# Tuning a minibinder against a Bacillales sigma factor

The target is an RNA polymerase sigma factor from Bacillales, possibly just one domain of it. Sigma factors direct bacterial RNA polymerase to promoters.

Target sequence: MQDTIDYEARIKAIYREHYRDVYQYLYYFTGKREHAEDLTQEVFIRVLNALGRYEERSSVKTWILHIAKHVAIDDYRKRRVQTLFGMELLKGLPSLLGRPEAELVSKEEQLEIEQAMQKMKPHQRNVLILRGIKAYSIRETAEILGTSEAKIRVDFHRATKELKKVLHVDWIGGLANEYSK

Starting binder, 67 residues: MSLEELFEEVLEKFNKGDADDGFYAFLELKKEYRKYVKKGLIDDDLKKLYETARKAFKQAFRKKRKQ

Here is the predicted structure of the unmutated complex.
């Protein structure tokens, strides 16, 4: 009796405390508001099913974001298979309408970065989001992504270089000069 | 609990403004709905009930996210 109440209360507390971080991660990963909302639901269903096996080897935050990373990758793989079988989806560009609450340097610059990330491989995108946008520690990022801290340091450096290349490739001629600053 | 009972619980919780309880009830509804889909037990009426609950959840989730 009491165990069931404690379990439900714990899930509600986890949702209340962490849903924003999960949604923000999934929004930056997918670039689409409704898509991120659907994946956030999936994360918390997995949390519901997995909480009894959570061994507290990591913080609740890194544990949930690890689940969110798997949800994101599973969805990416599923969508990639659909594309290969001719069930192509129009690739939507990120839009300011679907953004989490604004922490903008510039709306235009933020949108360009988000669009560039959508052209990058999922692992590079994840490292940029967790280290660059969410400012999680190297240790937290390594725990979330299931890899070493040394690999995160290397991968972040590489991911920032790839981001810069993608931004430059998107612009040709004088238009790129206007946005170089 | 039946899908219809879970659906009613979701709507009751959201109508009362119990967003956390509504969230939990919706997770249980979605989990049970998936079992019915796998068993081929879903008809058009159950689909409509589920979509109504899903829209209520999305509306409450978006309201809470903006706060």
């Amino acid at each position: 009796m009491q165990d069931t109440i404690d379990y439900e209360a714990r899930i509600k507390a986890i949702y209340r405390e962490h849903y924003r971080d999960v949604y923000q991660y999934l929004y930056y990963f997918t670039g689409k508001r409704e898509h991120a909302e659907d994946l956030t639901q999936e994360v918390f269903i997995r949390v519901l099913n997995a909480l009894g096996r959570y061994e507290e080897r990591s913080s609740v935050k890194t544990w949930i974001l690890h689940i969110a990373k798997h949800v994101a990758i599973d969805d990416y793989r599923k969508r990639r298979v659909q594309t290969l079988f001719g069930m192509e989806l129009l690739k939507g560009l990120p839009s300011l309408l679907g953004r989490p609450e604004a922490e903008l340097v510039s709306k235009e610059e933020q949108l360009e970065i988000e669009q560039a990330m959508q052209k990058m491989k999922p692992h590079q995108r994840n490292v940029l989001i967790l280290r660059g946008i969410k400012a999680y520690s190297i240790r937290e990022t390594a725990e979330i992504l299931g890899t070493s801290e040394a690999k995160i340091r290397v991968d972040f450096h590489r991911a920032t270089k790839e981001l810069k290349k993608v931004l430059h490739v998107d612009w040709i001629g004088g238009l790129a000069n206007e946005y170089s600053k | 609990m039946s899908l219809e009972e879970l659906f009613e619980e979701v709507l009751e919780k959201f109508n009362k403004g119990d967003a956390d309880d509504g969230f939990y009830a919706f997770l249980e509804l979605k989990k049970e709905y998936r079992k019915y889909v796998k068993k081929g037990l879903i008809d058009d009426d159950l689909k409509k009930l589920y979509e109504t609950a899903r829209k209520a959840f999305k509306q409450a989730f978006r309201k809470k996210r903006k706060q």

The site is a helical surface of the target running from E8 to N49, with aromatic, aliphatic and charged side chains. Every structure and outcome here comes from a prediction model, not from an experiment.

Each round modifies the parent, meaning the best design so far. The first parent is the starting binder, which the model cannot dock with confidence.

## Round 1: F57Y

When it comes to F57Y, predicted binding gets worse. The substitution adds a hydroxyl to a ring on binder helix 3. Neither version docks convincingly, so contacts cannot explain the drop.

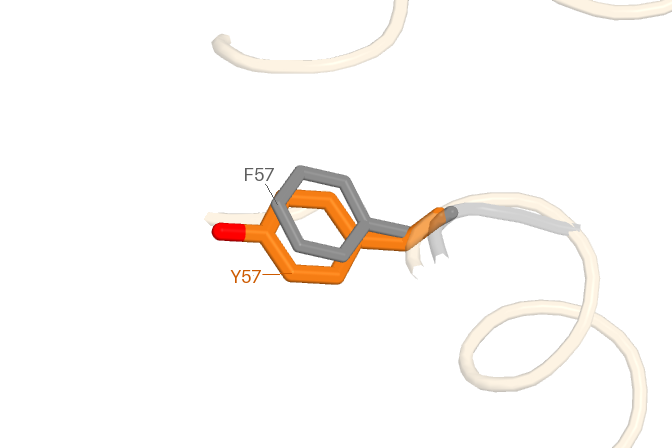
F57Y with the old binder laid onto the new pose, old side chain gray and new orange; target residues, blue in these close-ups, are too distant to draw. Here and below, any dashes link polar atoms that lie close in one sampled model; the description keeps to bonds found in a majority of the models.

## Round 2: D21N and F57L

It seems that D21N with F57L is unfavorable to predicted binding. Helix 2 loses a negative charge and helix 3 an aromatic ring, and there is still no reliable pose to interpret.

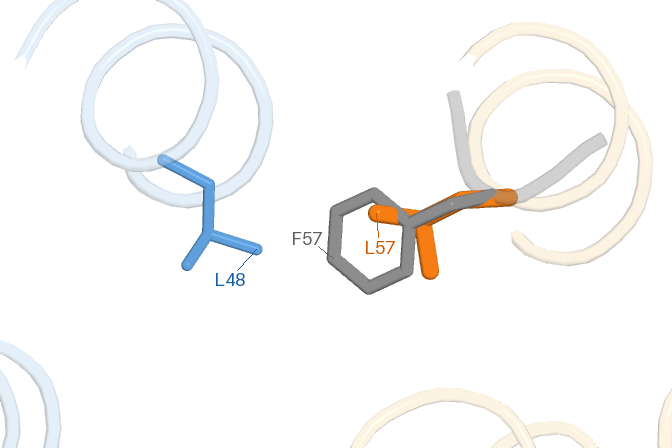
F57L near target L48, with the old binder laid onto the new pose.

## Round 3: L27F and K30L

L27F plus K30L: a worse binder, by prediction. Both make helix 2 more hydrophobic, yet the binding mode remains unsettled.

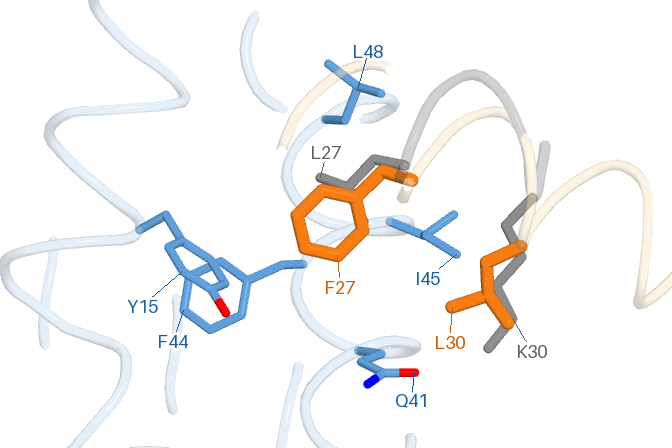
L27F and K30L with target Y15, Q41, F44, I45 and L48.

## Round 4: F61G and R62K

One would expect the F61G/R62K variant to bind more weakly than the parent. Glycine removes a large side chain and tends to destabilize helices, while lysine keeps the charge. With no trustworthy pose, the cause stays open, and the starting binder remains the parent.

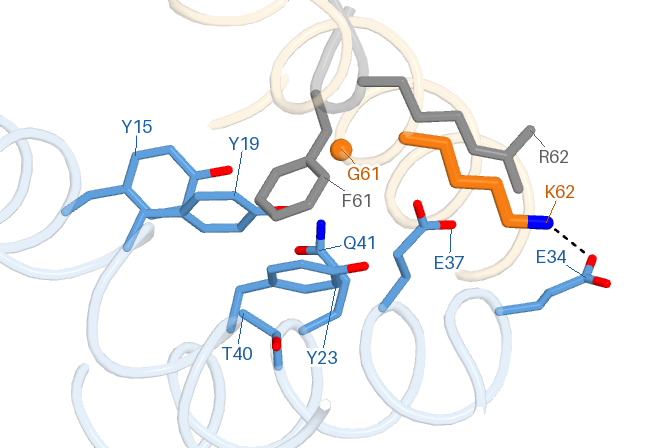
F61G and R62K with target Y15, Y19, Y23, E34, E37, T40 and Q41.

## Round 5: Y24L and F57Y

The combined Y24L and F57Y change helps predicted binding greatly. A confident pose appears, with binder L24 on helix 2 against target I11, K12 and Y15, and binder Y57 against target Q41.

F57Y alone did worse, so Y24L matters, either by itself or in partnership. Leucine plausibly fits this largely nonpolar patch better than the bulkier tyrosine. Both substitutions carry forward.

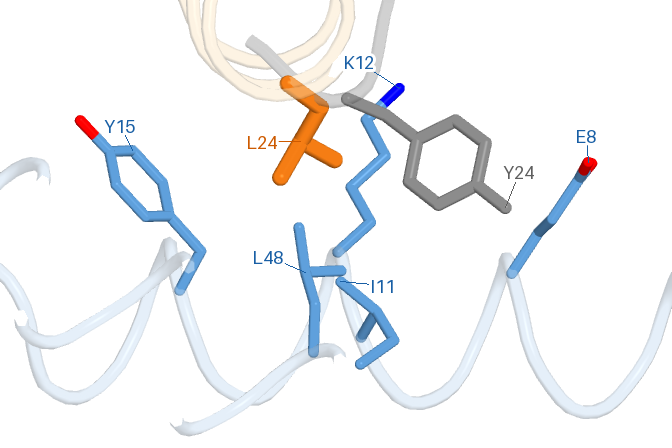
Y24L with target E8, I11, K12, Y15 and L48.

## Round 6: F61Y

With F61Y, predicted binding gets much worse. Either ring on helix 3 rests against target Y19, Y23 and E37, although target E37 trades its salt bridge with binder R62 for one with binder R65. The contacts hardly explain so large a drop; perhaps the hydroxyl is crowded or poorly solvated.

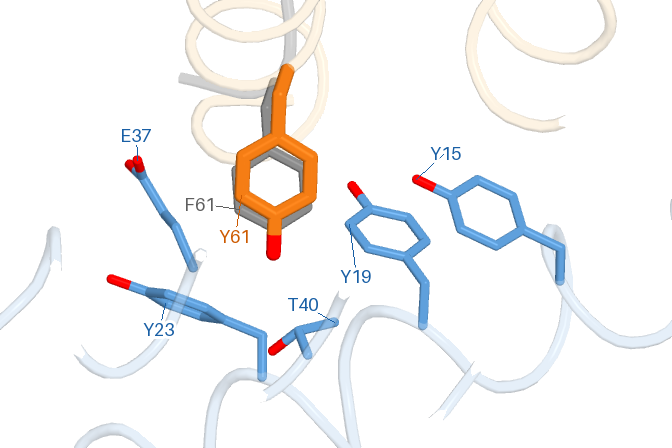
F61Y with target Y15, Y19, Y23, E37 and T40.

## Round 7: E28R and R34H

E28R and R34H together appear unfavorable to modelled binding. Binder position 28, on helix 2, only grazes the target either way. Binder R34 had a salt bridge to target E42, whereas histidine makes no lasting contact. That loss is the likelier cause, though the pair is not separated.

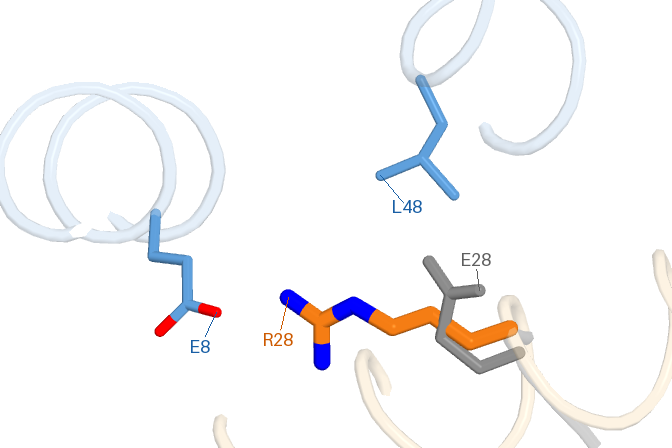
E28R with target E8 and L48.

## Round 8: L27R and Y57Q

L27R with Y57Q: a far worse predicted binder. In the parent, binder L27 nestles against target Q41, F44, I45 and L48, and binder Y57 also leans on Q41. The variant loses its defined pose. Putting a charge on that greasy patch is probably costly, but losing the ring may contribute.

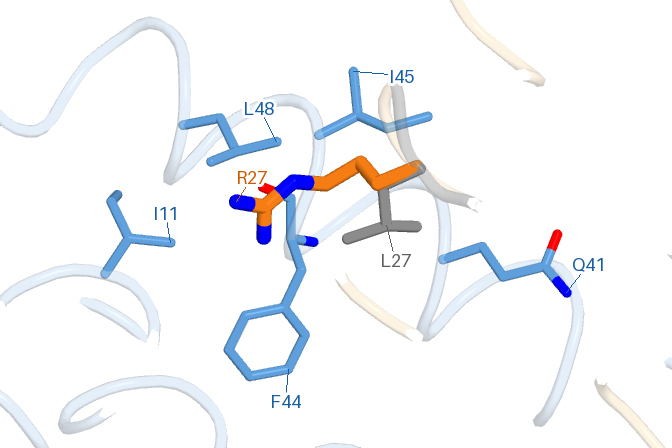
L27R laid onto the parent's pose, with target I11, Q41, F44, I45 and L48.

## Round 9: D20W and L24D

The D20W/L24D variant would be expected to bind much more weakly. Binder D20, on helix 2, had touched target K12 and paired with R16, while binder L24 covered target I11, K12 and Y15. Now the model cannot place the binder reliably. A carboxylate on that nonpolar patch is a reasonable suspect, though two things changed.

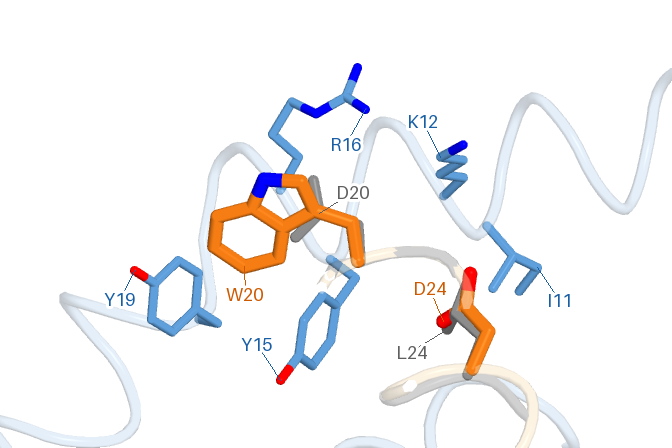
D20W and L24D laid onto the parent's pose, with target I11, K12, Y15, R16 and Y19.

## Round 10: L24F and K64H

Making L24F and K64H hurts predicted binding. Binder F24 keeps target I11 and K12 but touches E8 instead of Y15, and binder L27 slips off target L48. On helix 3, H64 stays against target Y19 and adds a backbone hydrogen bond to target R20. The ring at 24 may be too bulky, though neither substitution is isolated.

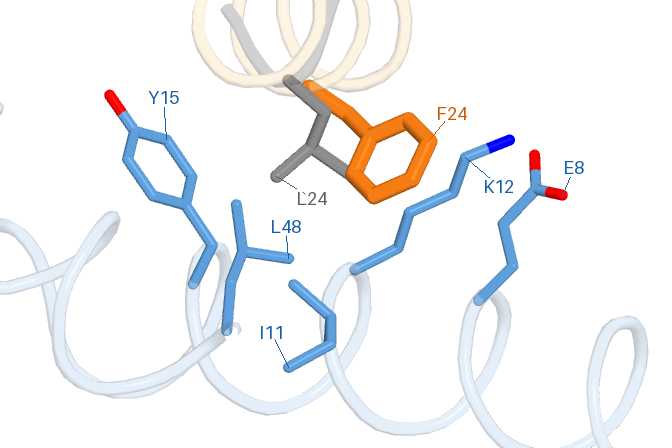
L24F with target E8, I11, K12, Y15 and L48.

## Round 11: R65L

As for R65L, predicted binding gets better. Binder R65, at the end of helix 3, lay against target Y23 but close to the equally positive target R33. Leucine keeps Y23 and the backbone hydrogen bond to target R20, and adds target Y19. Less repulsion and more nonpolar packing probably both help. This becomes the parent.

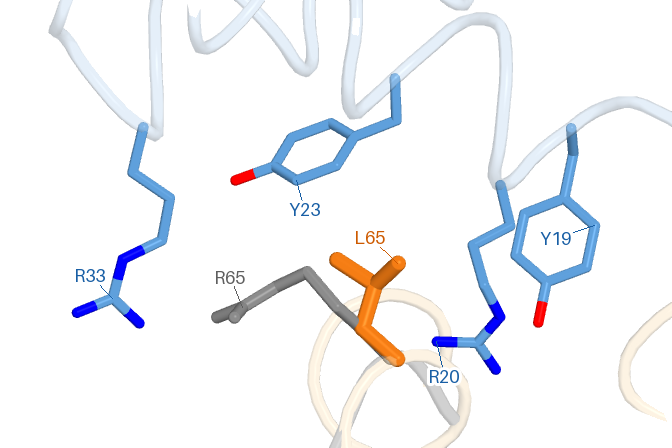
R65L with target Y19, R20, Y23 and R33.

## Round 12: F61M

F61M looks strongly unfavorable to predicted binding. Binder F61 spans target Y19, Y23, E37 and T40 in this parent, while methionine reaches only Y19. Contacts shift elsewhere too, with binder L24 leaving target Y15 and binder L27 leaving target L48. A rigid, flat ring may be what keeps both helices seated.

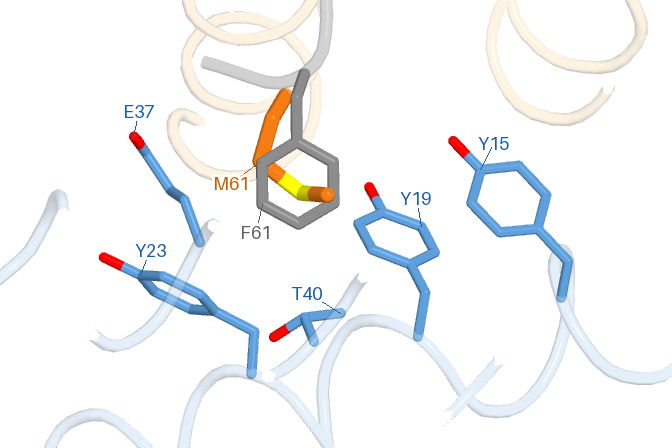
F61M with target Y15, Y19, Y23, E37 and T40.

## Round 13: D20W and L65M

D20W plus L65M: a better binder in the model. Binder position 20 gives up its salt bridge to target R16, but tryptophan spreads across target K12, Y15, R16 and Y19. Its broad ring suits tyrosines and the long stems of basic side chains. Binder M65 keeps leucine's contacts and also packs against target R20.

The credit cannot be divided, and both carry forward. Since W20 is accommodated here, L24D looks more culpable for round 9.

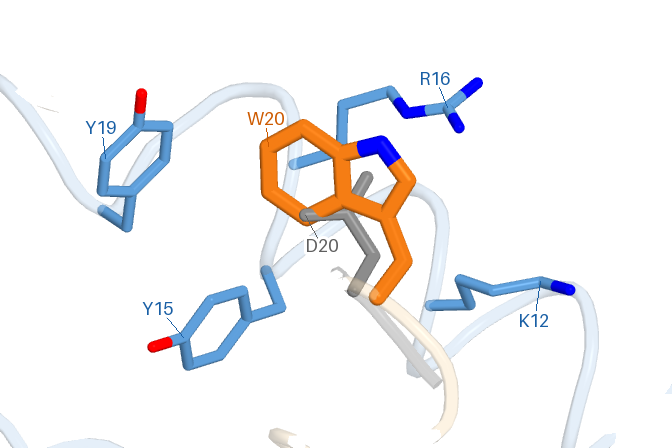
D20W with target K12, Y15, R16 and Y19.

## Round 14: L24T and Y57L

Expect the L24T/Y57L variant to bind far more weakly. In the parent, binder L24 covers target I11, K12 and Y15, while binder Y57 hydrogen-bonds to target Y15 and lies against Q41. The variant no longer docks convincingly. Threonine is shorter and more polar, and leucine lacks tyrosine's hydroxyl, so either could be responsible.

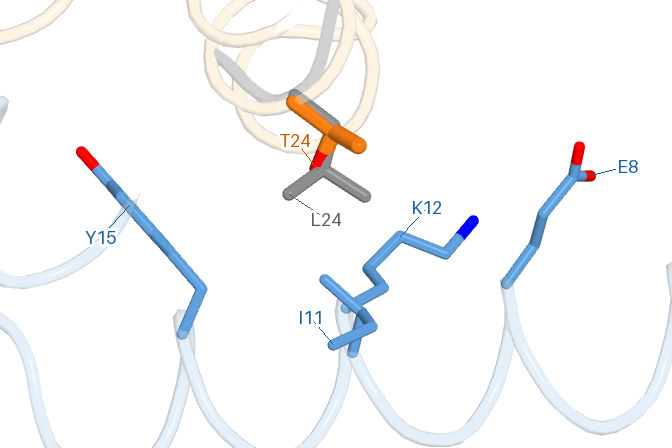
L24T laid onto the parent's pose, with target E8, I11, K12 and Y15.

## Round 15: W20D and R54L

The W20D and R54L change hurts modelled binding. Binder D20 regains the salt bridge to target R16 but abandons target Y15 and Y19. On helix 3, replacing R54 removes a salt bridge to target E34, leaving a leucine that just brushes target Q41. Binder Y57 also loses its hydrogen bond. Both substitutions may contribute.

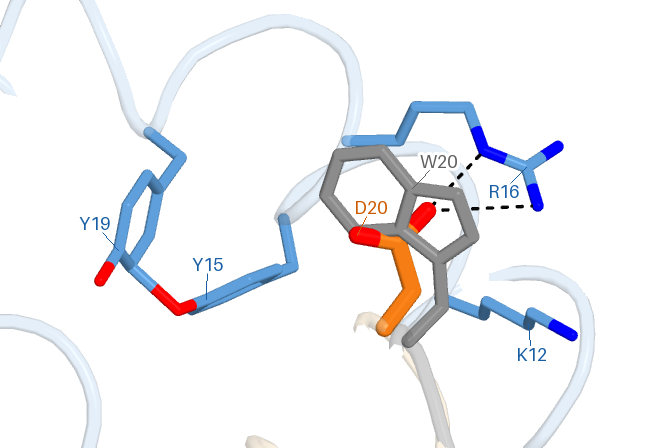
W20D with target K12, Y15, R16 and Y19.

## Round 16: W20D and K64E

With W20D and K64E, predicted binding gets worse. Binder D20 and E64 both form salt bridges to target R16, but both positions lose target Y19, and position 20 also loses target Y15. Together with round 15, this suggests that covering the tyrosines is worth more than pairing with R16, although W20D is never tested alone.

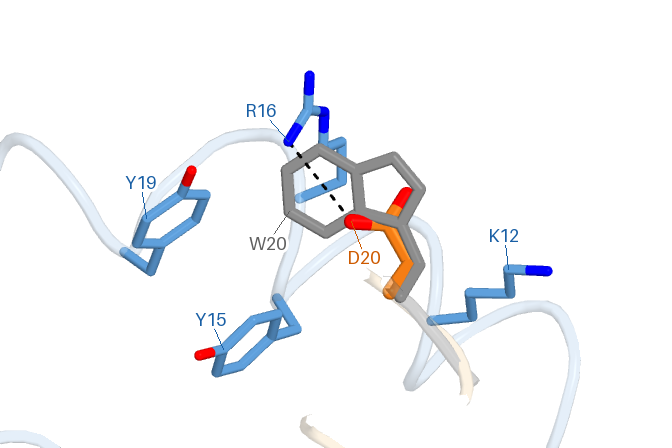
W20D with target K12, Y15, R16 and Y19.

## What the predictions favor

The best design is the one from round 13. It differs from the start by D20W, Y24L, F57Y and R65M, docks confidently, and is predicted to bind far better.

Final sequence: MSLEELFEEVLEKFNKGDAWDGFLAFLELKKEYRKYVKKGLIDDDLKKLYETARKAYKQAFRKKMKQ

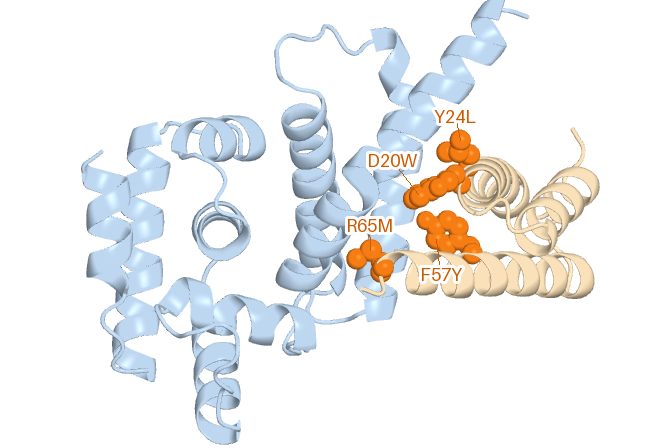
The final complex, target pale blue and binder pale orange, with side chains that differ from the start as orange spheres.

On binder helix 2, the predictions favor tryptophan at 20 over target Y15 and Y19, leucine at 24 on target I11, K12 and Y15, and leucine at 27 on target F44, I45 and L48. On helix 3, they favor tyrosine at 57, hydrogen-bonded to target Y15, phenylalanine at 61 against target Y19 and Y23, and an uncharged leucine or methionine at 65. Around this core, binder R34 pairs with target E42, binder R54 and K58 with target E34, and binder R62 with target E37.

The clearest things to avoid are tyrosine or methionine at binder 61 and arginine at 65, each compared through a single substitution. Paired substitutions also argue against charged, polar or aromatic residues at 24, a charge at 27, losing the ring at 57, and removing the arginines at 34 and 54.